Reshaping a minibinder against a Kribbella immunity protein

An arginine, its long charged side chain set just ahead of a proline, marked the binding site on the target, immunity protein 50 of a polymorphic toxin system from Kribbella. The binder was a protein of 67 residues. All structures and effects on binding described here were computed from a model's assessment of the interface, and none was measured.

Target sequence: MTPYENLPGFDTYVLEESWVLDVTARPGSVVFRLDLVLTPEHPRYKLPHPGNNLFYLDGQLVFEEVTDLEWVAQGAPPAIDATGEIDYGHIDTMTWDSGLYELQGDWGEMRVRARAARLVLDDSGSGDRSS

Starting binder: NDPYVVYRKKLPGTDIYLDLWFDKETGDLVAVAEVHPDGRLILRPPTPEEIEEYADDYEKWIRENLQ

At the outset, target R26 formed a salt bridge with binder D2, while binder Y4, W21 and A31 gathered around target P27. The binder's fourth strand paired with a target strand through backbone hydrogen bonds, from binder L41 to target W71 and from binder L43 to target L69. Each step made one or more substitutions in the incumbent, the best binder so far.

Step 1. Y4F, A31K, L43G and R44T were made together. Binder Y4 and A31 had rested on target P27, L43 had touched target A25, R26 and L69, and R44 had grazed target T67 and D68. The computed call was far worse, and the starting design stayed. The variant could not be placed reliably on the target. Losing the leucine side chain may have hurt, as may crowding a lysine against the proline, but neither change was isolated.

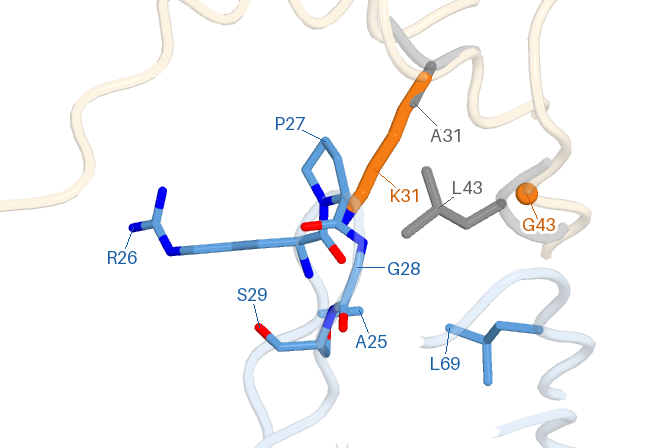
L43G and A31K are laid onto the earlier pose near target A25, R26, P27 and L69, with old side chains gray, new ones orange and target residues blue. In every panel, a dashed line is a polar contact in that particular model; the text follows the consensus of the predictions, so the two can differ.

Step 2. W21E replaced the second-strand tryptophan that lay against target R26 and P27. The sequence containing it was predicted to bind far more loosely and was discarded. No dependable pose emerged. Although glutamate can pair with arginine, it probably could not replace a broad ring covering both the proline and the arginine's hydrocarbon stem.

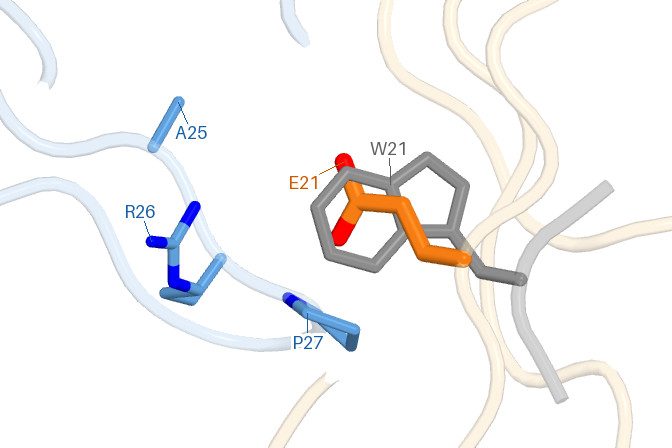
W21E is shown beside target A25, R26 and P27.

Step 3. L41F altered a fourth-strand residue that both touched target W71 and bonded to its backbone. Predicted binding improved relative to the incumbent, and the substitution was kept. F41 preserved the hydrogen bond and now leaned on target L69, suggesting that the larger ring reached nonpolar surface the leucine had missed.

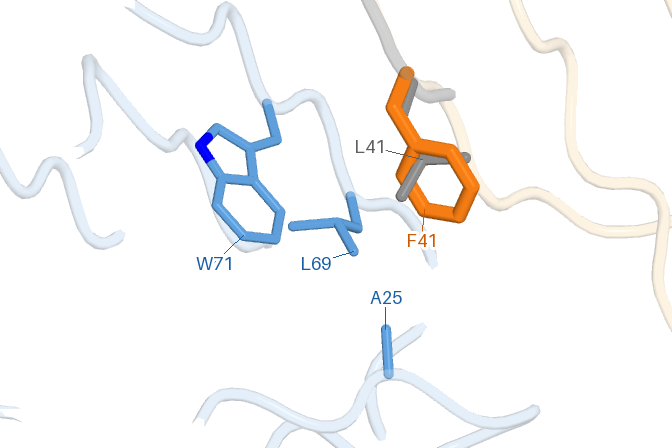
L41F is shown with target A25, L69 and W71.

Step 4. A31W, F41I, I42M and L43I came together. Binder A31 had touched target P27, F41 target L69, I42 target E70, and L43 target A25, R26 and L69. The variant was expected to be less able to bind and was set aside. W31 added contacts with target R26 and V66, and I41 met target P78 and I80, but I43 lacked the contacts with target A25 and R26. Binder Y4 also lost a contact it had acquired with that arginine. The backbone bonds survived, so altered side-chain fit was the likelier cause.

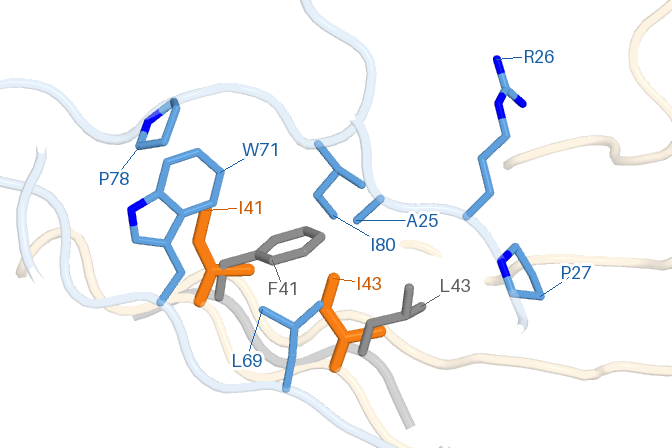
L43I and F41I appear among target A25, R26, L69, W71, P78 and I80.

Step 5. P45V changed a loop proline just beyond the fourth strand, which had only brushed target T67 and D68. The modelled consequence was better binding, and V45 was carried forward. The valine itself only skimmed target T67, so the contacts did not explain the gain. Unlike proline, however, valine has a backbone NH to donate, and later models showed it hydrogen-bonded to that threonine's backbone.

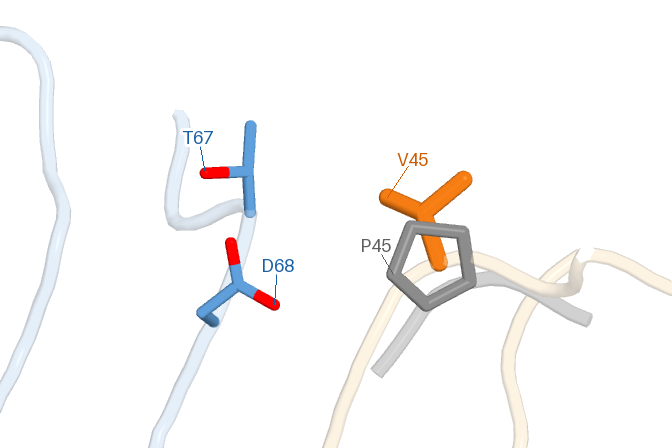
P45V is shown next to target T67 and D68.

Step 6. W21E was tried on the updated incumbent, again removing the ring that covered target R26 and P27. The predicted verdict was far worse, and W21 stayed. Once more no reliable complex was found, suggesting that the gains at binder positions 41 and 45 could not offset this substitution.

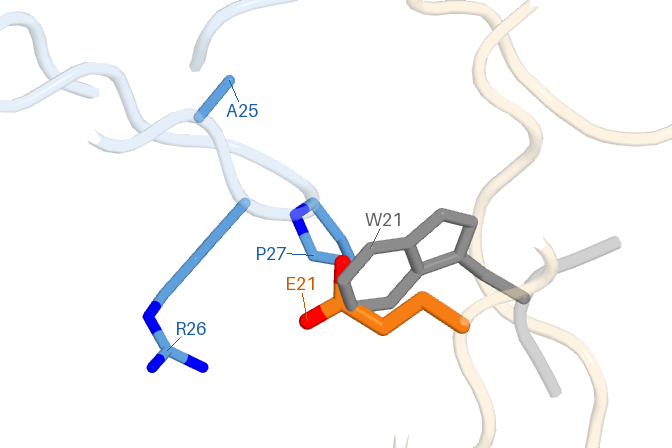
W21E appears against target A25, R26 and P27.

Step 7. L43M exchanged the leucine lying against target A25, R26 and L69. The sequence containing it was predicted to bind more tightly and became the incumbent. M43 retained those contacts and the backbone bond, and also reached target P27. Its longer, unbranched side chain probably followed this surface more closely.

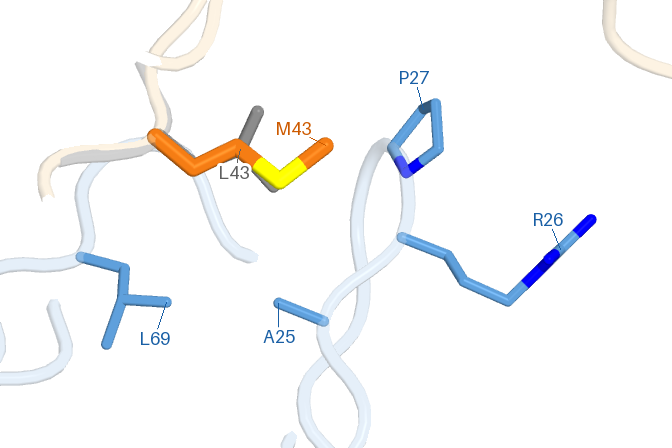
L43M is shown among target A25, R26, P27 and L69.

Step 8. Y4F removed the hydroxyl from the first-strand tyrosine resting on target R26 and P27. Computed binding was about unchanged relative to the incumbent, which was retained. F4 touched the same residues, so the ring appeared to matter more than its hydroxyl.

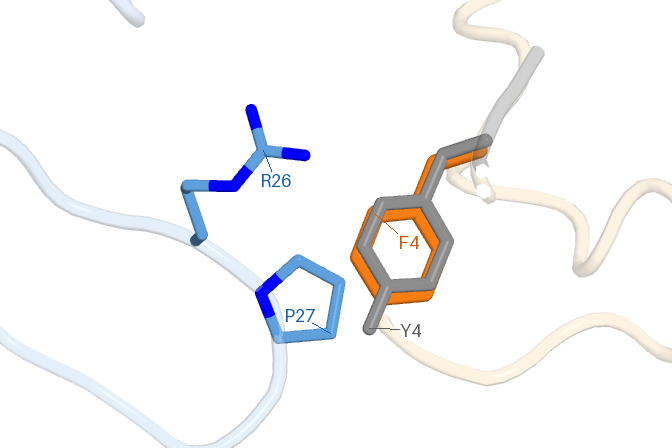
Y4F is shown beside target R26 and P27.

Step 9. P3L, F41Y, M43E and V45K were combined. Binder P3 had grazed target R26, F41 by now touched target L69, P78 and I80, M43 lay between target L69 and the A25 to P27 segment, and V45 bonded to target T67. The variant was expected to be far less able to bind and was dropped. It gave no trustworthy pose. Burying a glutamate where methionine had fitted was a plausible cause, though the other substitutions may have contributed.

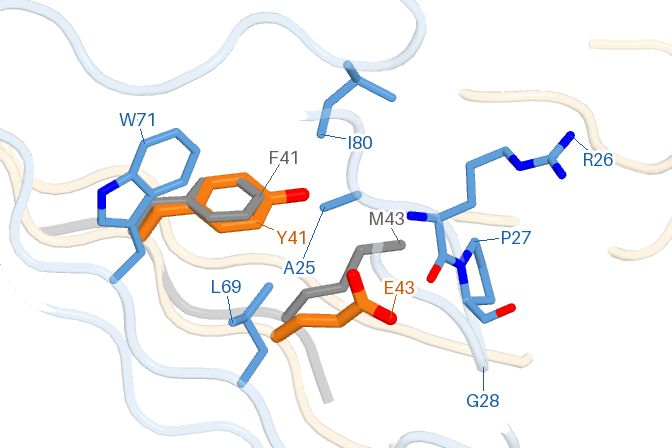
M43E and F41Y appear with target A25, R26, P27, L69, W71 and I80.

Step 10. Y4F, L11K, M43I and V45L were made together. Binder Y4 and M43 had both touched target R26 and P27, V45 had bonded to target T67, and the loop residue L11 had no lasting target contact. In the prediction, binding worsened greatly, and the incumbent stood. F4 lost target R26, I43 lost both target R26 and P27, and L45 lacked the backbone bond. As in step 4, isoleucine at position 43 may have been too short, although it was never tested alone.

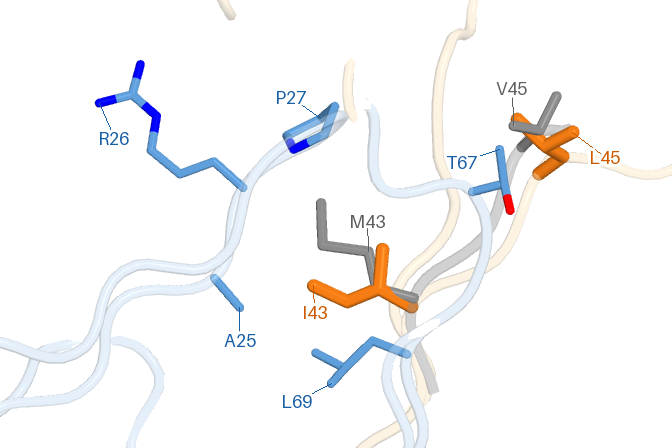
M43I and V45L are shown near target A25, R26, P27, T67 and L69.

Step 11. Y4F, Y17I, I42V and R44N came next. Binder Y4 had rested on target R26 and P27, I42 had touched target E70, R44 had brushed target T67 and D68, and Y17 had no regular partner on the target. The computed call was better, and all four were kept. F4 held its contacts, I17 made no steady ones, and V42 only grazed target L69 and E70. N44 settled against target D68 and hydrogen-bonded to the backbone of target L69. That short amide offered a plausible explanation, but the credit belonged to the group.

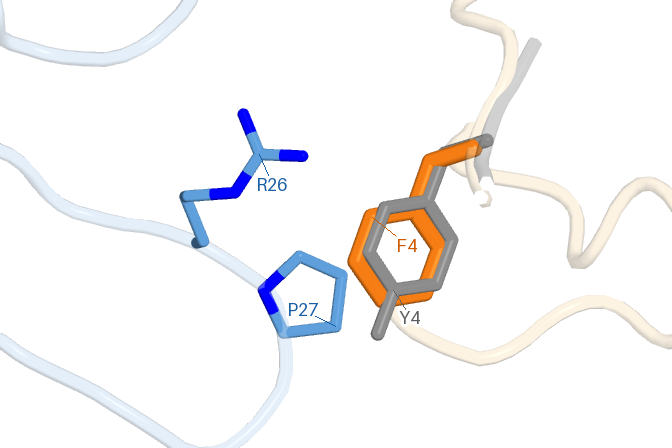
Y4F appears with target R26 and P27.

Step 12. V45I enlarged the valine that touched target T67 and bonded to its backbone. The resulting sequence was predicted to bind about as tightly, so V45 remained. I45 kept both interactions, and binder F41 gained a contact with target W71. The extra carbon apparently added little at a position that may work mainly through its backbone.

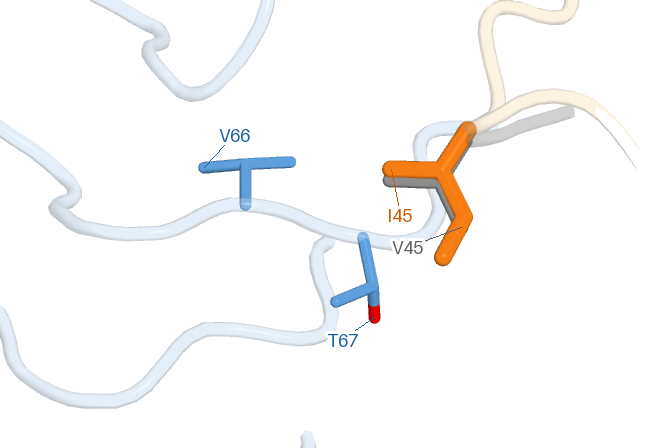
V45I is shown beside target V66 and T67.

Step 13. M43A shortened the side chain spanning target A25, R26, P27 and L69. Modelled binding weakened relative to the incumbent, and M43 stayed. A43 kept only its contact and backbone bond with target L69. Binder W21 also lost target R26, while N44 traded its earlier interactions for a hydrogen bond to target D68. The methionine thus seemed both to fill space and to steady its neighbours.

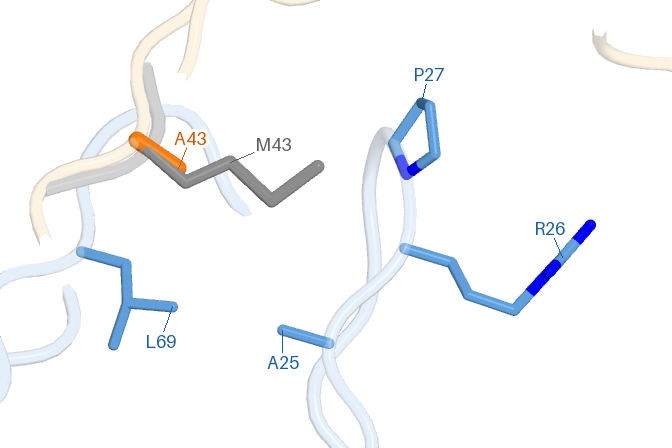
M43A is shown among target A25, R26, P27 and L69.

Step 14. F4M, R8H, D19Y and F41L were combined. Binder F4 had touched target R26 and P27, and F41 target L69 and P78, while R8 and D19 had no persistent target contact. The variant was expected to be much less able to bind and was rejected. Y19 and L41 both reached target I80, and H8 remained without a partner, but M4 lost target R26 and N44 shifted as in step 13. Removing two interface rings may have cost more than the new contacts repaid.

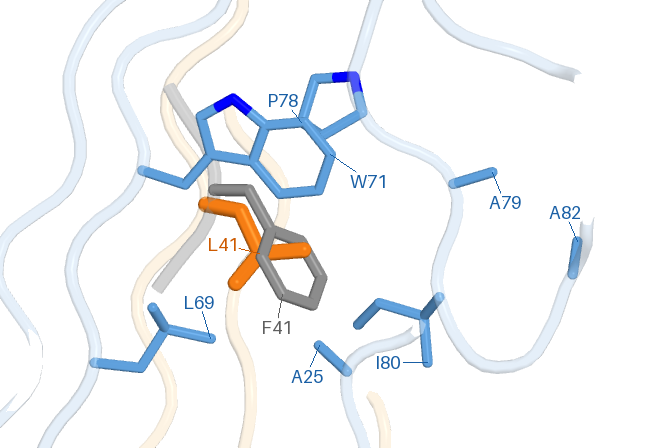
F41L appears near target L69, W71, P78 and I80.

Step 15. D2E lengthened the acidic loop residue that formed a salt bridge with target R26. Predicted binding held about level, and D2 was retained. E2 made the same bridge, although binder W21 lost its contact with the arginine. Either acid seemed able to reach this flexible partner.

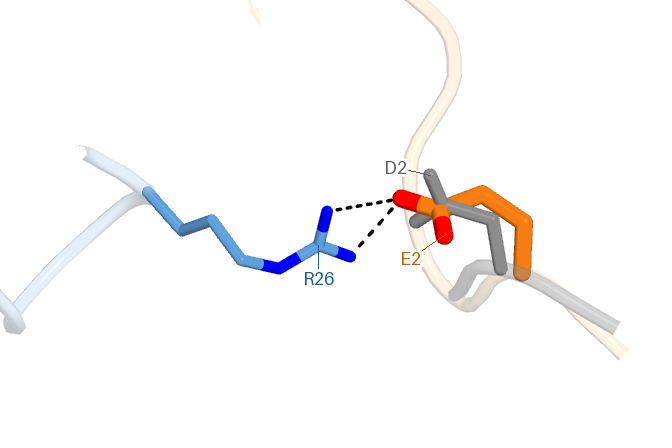
D2E is shown with target R26.

Step 16. R40I replaced a fourth-strand arginine that had first lain against target V72 and now formed a salt bridge with target E70. The computed call was no real difference, and R40 stayed. I40 gave up the bridge and rested on target V72, so a nonpolar contact may have compensated for a charged one.

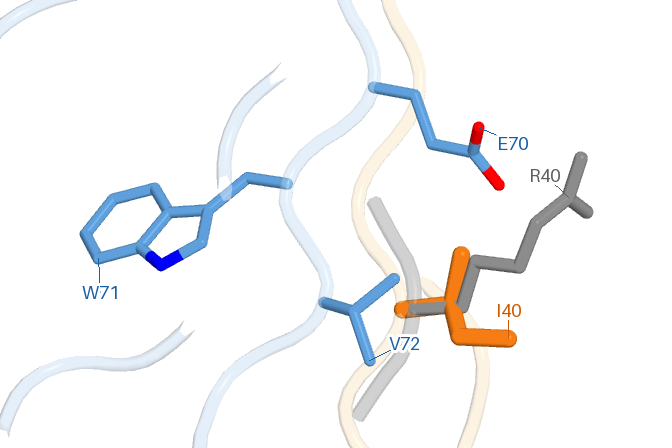
R40I is shown alongside target E70, W71 and V72.

Step 17. N44Y replaced the asparagine that touched target D68 and bonded to the backbone of target L69. The sequence containing it was predicted to bind more loosely and was not kept. Y44 still touched target D68 but lacked the hydrogen bond. This single substitution supported the idea that a short amide suited the target's backbone better than a bulky ring did.

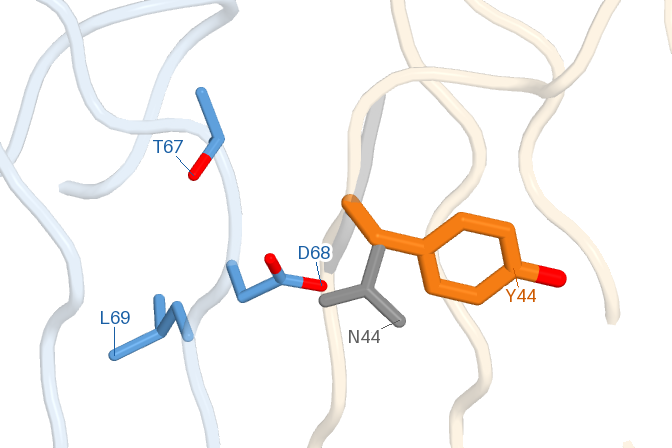
N44Y appears beside target T67, D68 and L69.

Step 18. A31S, V42I, N44Y and V45L were made together. Binder A31 had touched target P27, V42 had skimmed target L69 and E70, and N44 and V45 had bonded to the backbone of target L69 and T67, respectively. Computed binding weakened relative to the incumbent, which remained in place. S31 and I42 made the same contacts as their predecessors, whereas Y44 and L45 each lacked the earlier hydrogen bond. Given step 17, N44Y probably explained at least part of the decline.

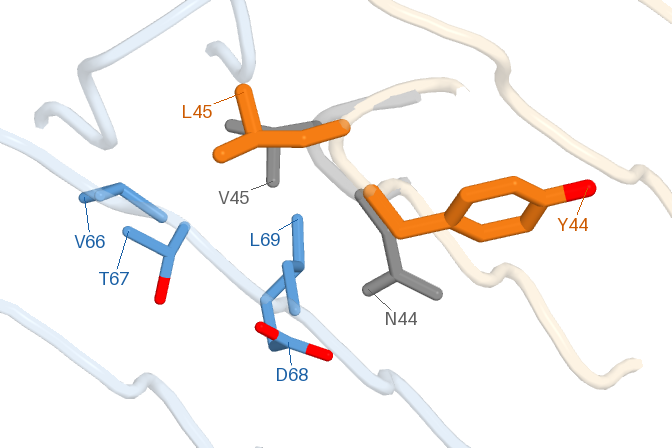
N44Y and V45L are shown with target V66, T67, D68 and L69.

The best design overall came from step 11 and carried Y4F, Y17I, L41F, I42V, L43M, R44N and P45V. It was predicted to bind far better than the starting design, with a confidently modelled interface.

Final binder: NDPFVVYRKKLPGTDIILDLWFDKETGDLVAVAEVHPDGRFVMNVPTPEEIEEYADDYEKWIRENLQ

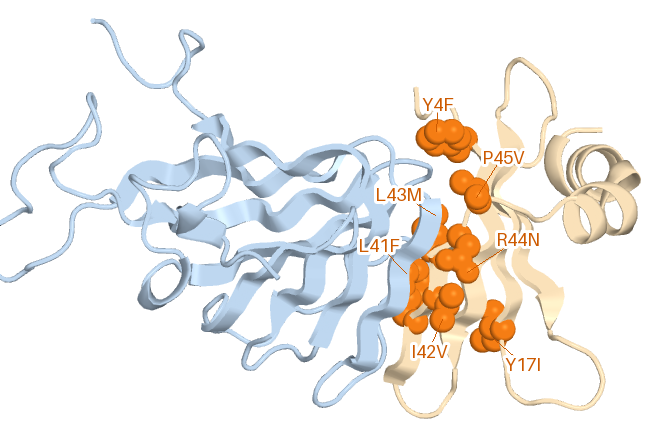
The whole final complex is shown with the target pale blue, the binder pale orange and the side chains that differ from the start as orange spheres.

Taken together, the predictions favored a binder that covered target R26 and P27 with large nonpolar side chains: tryptophan at binder position 21, phenylalanine or tyrosine at 4, and methionine at 43. Binder V30 and A31 also lay against the proline, and either acid at position 2 paired with the arginine.

They also favored extended backbone pairing, with binder G39, F41, M43 and V45 bonded to target A73, W71, L69 and T67, respectively. Along this edge, the preferred side chains were phenylalanine at 41, asparagine at 44, and valine or isoleucine rather than proline at 45, while position 40 accepted arginine or isoleucine.

The clearest choices to avoid, as modelled, were glutamate at binder position 21, alanine at 43 and tyrosine at 44. Glycine, glutamate or isoleucine at 43 and leucine at 45 were also suspect, though seen only in combinations. New contacts with target I80 did not rescue variants that had loosened their packing around target R26.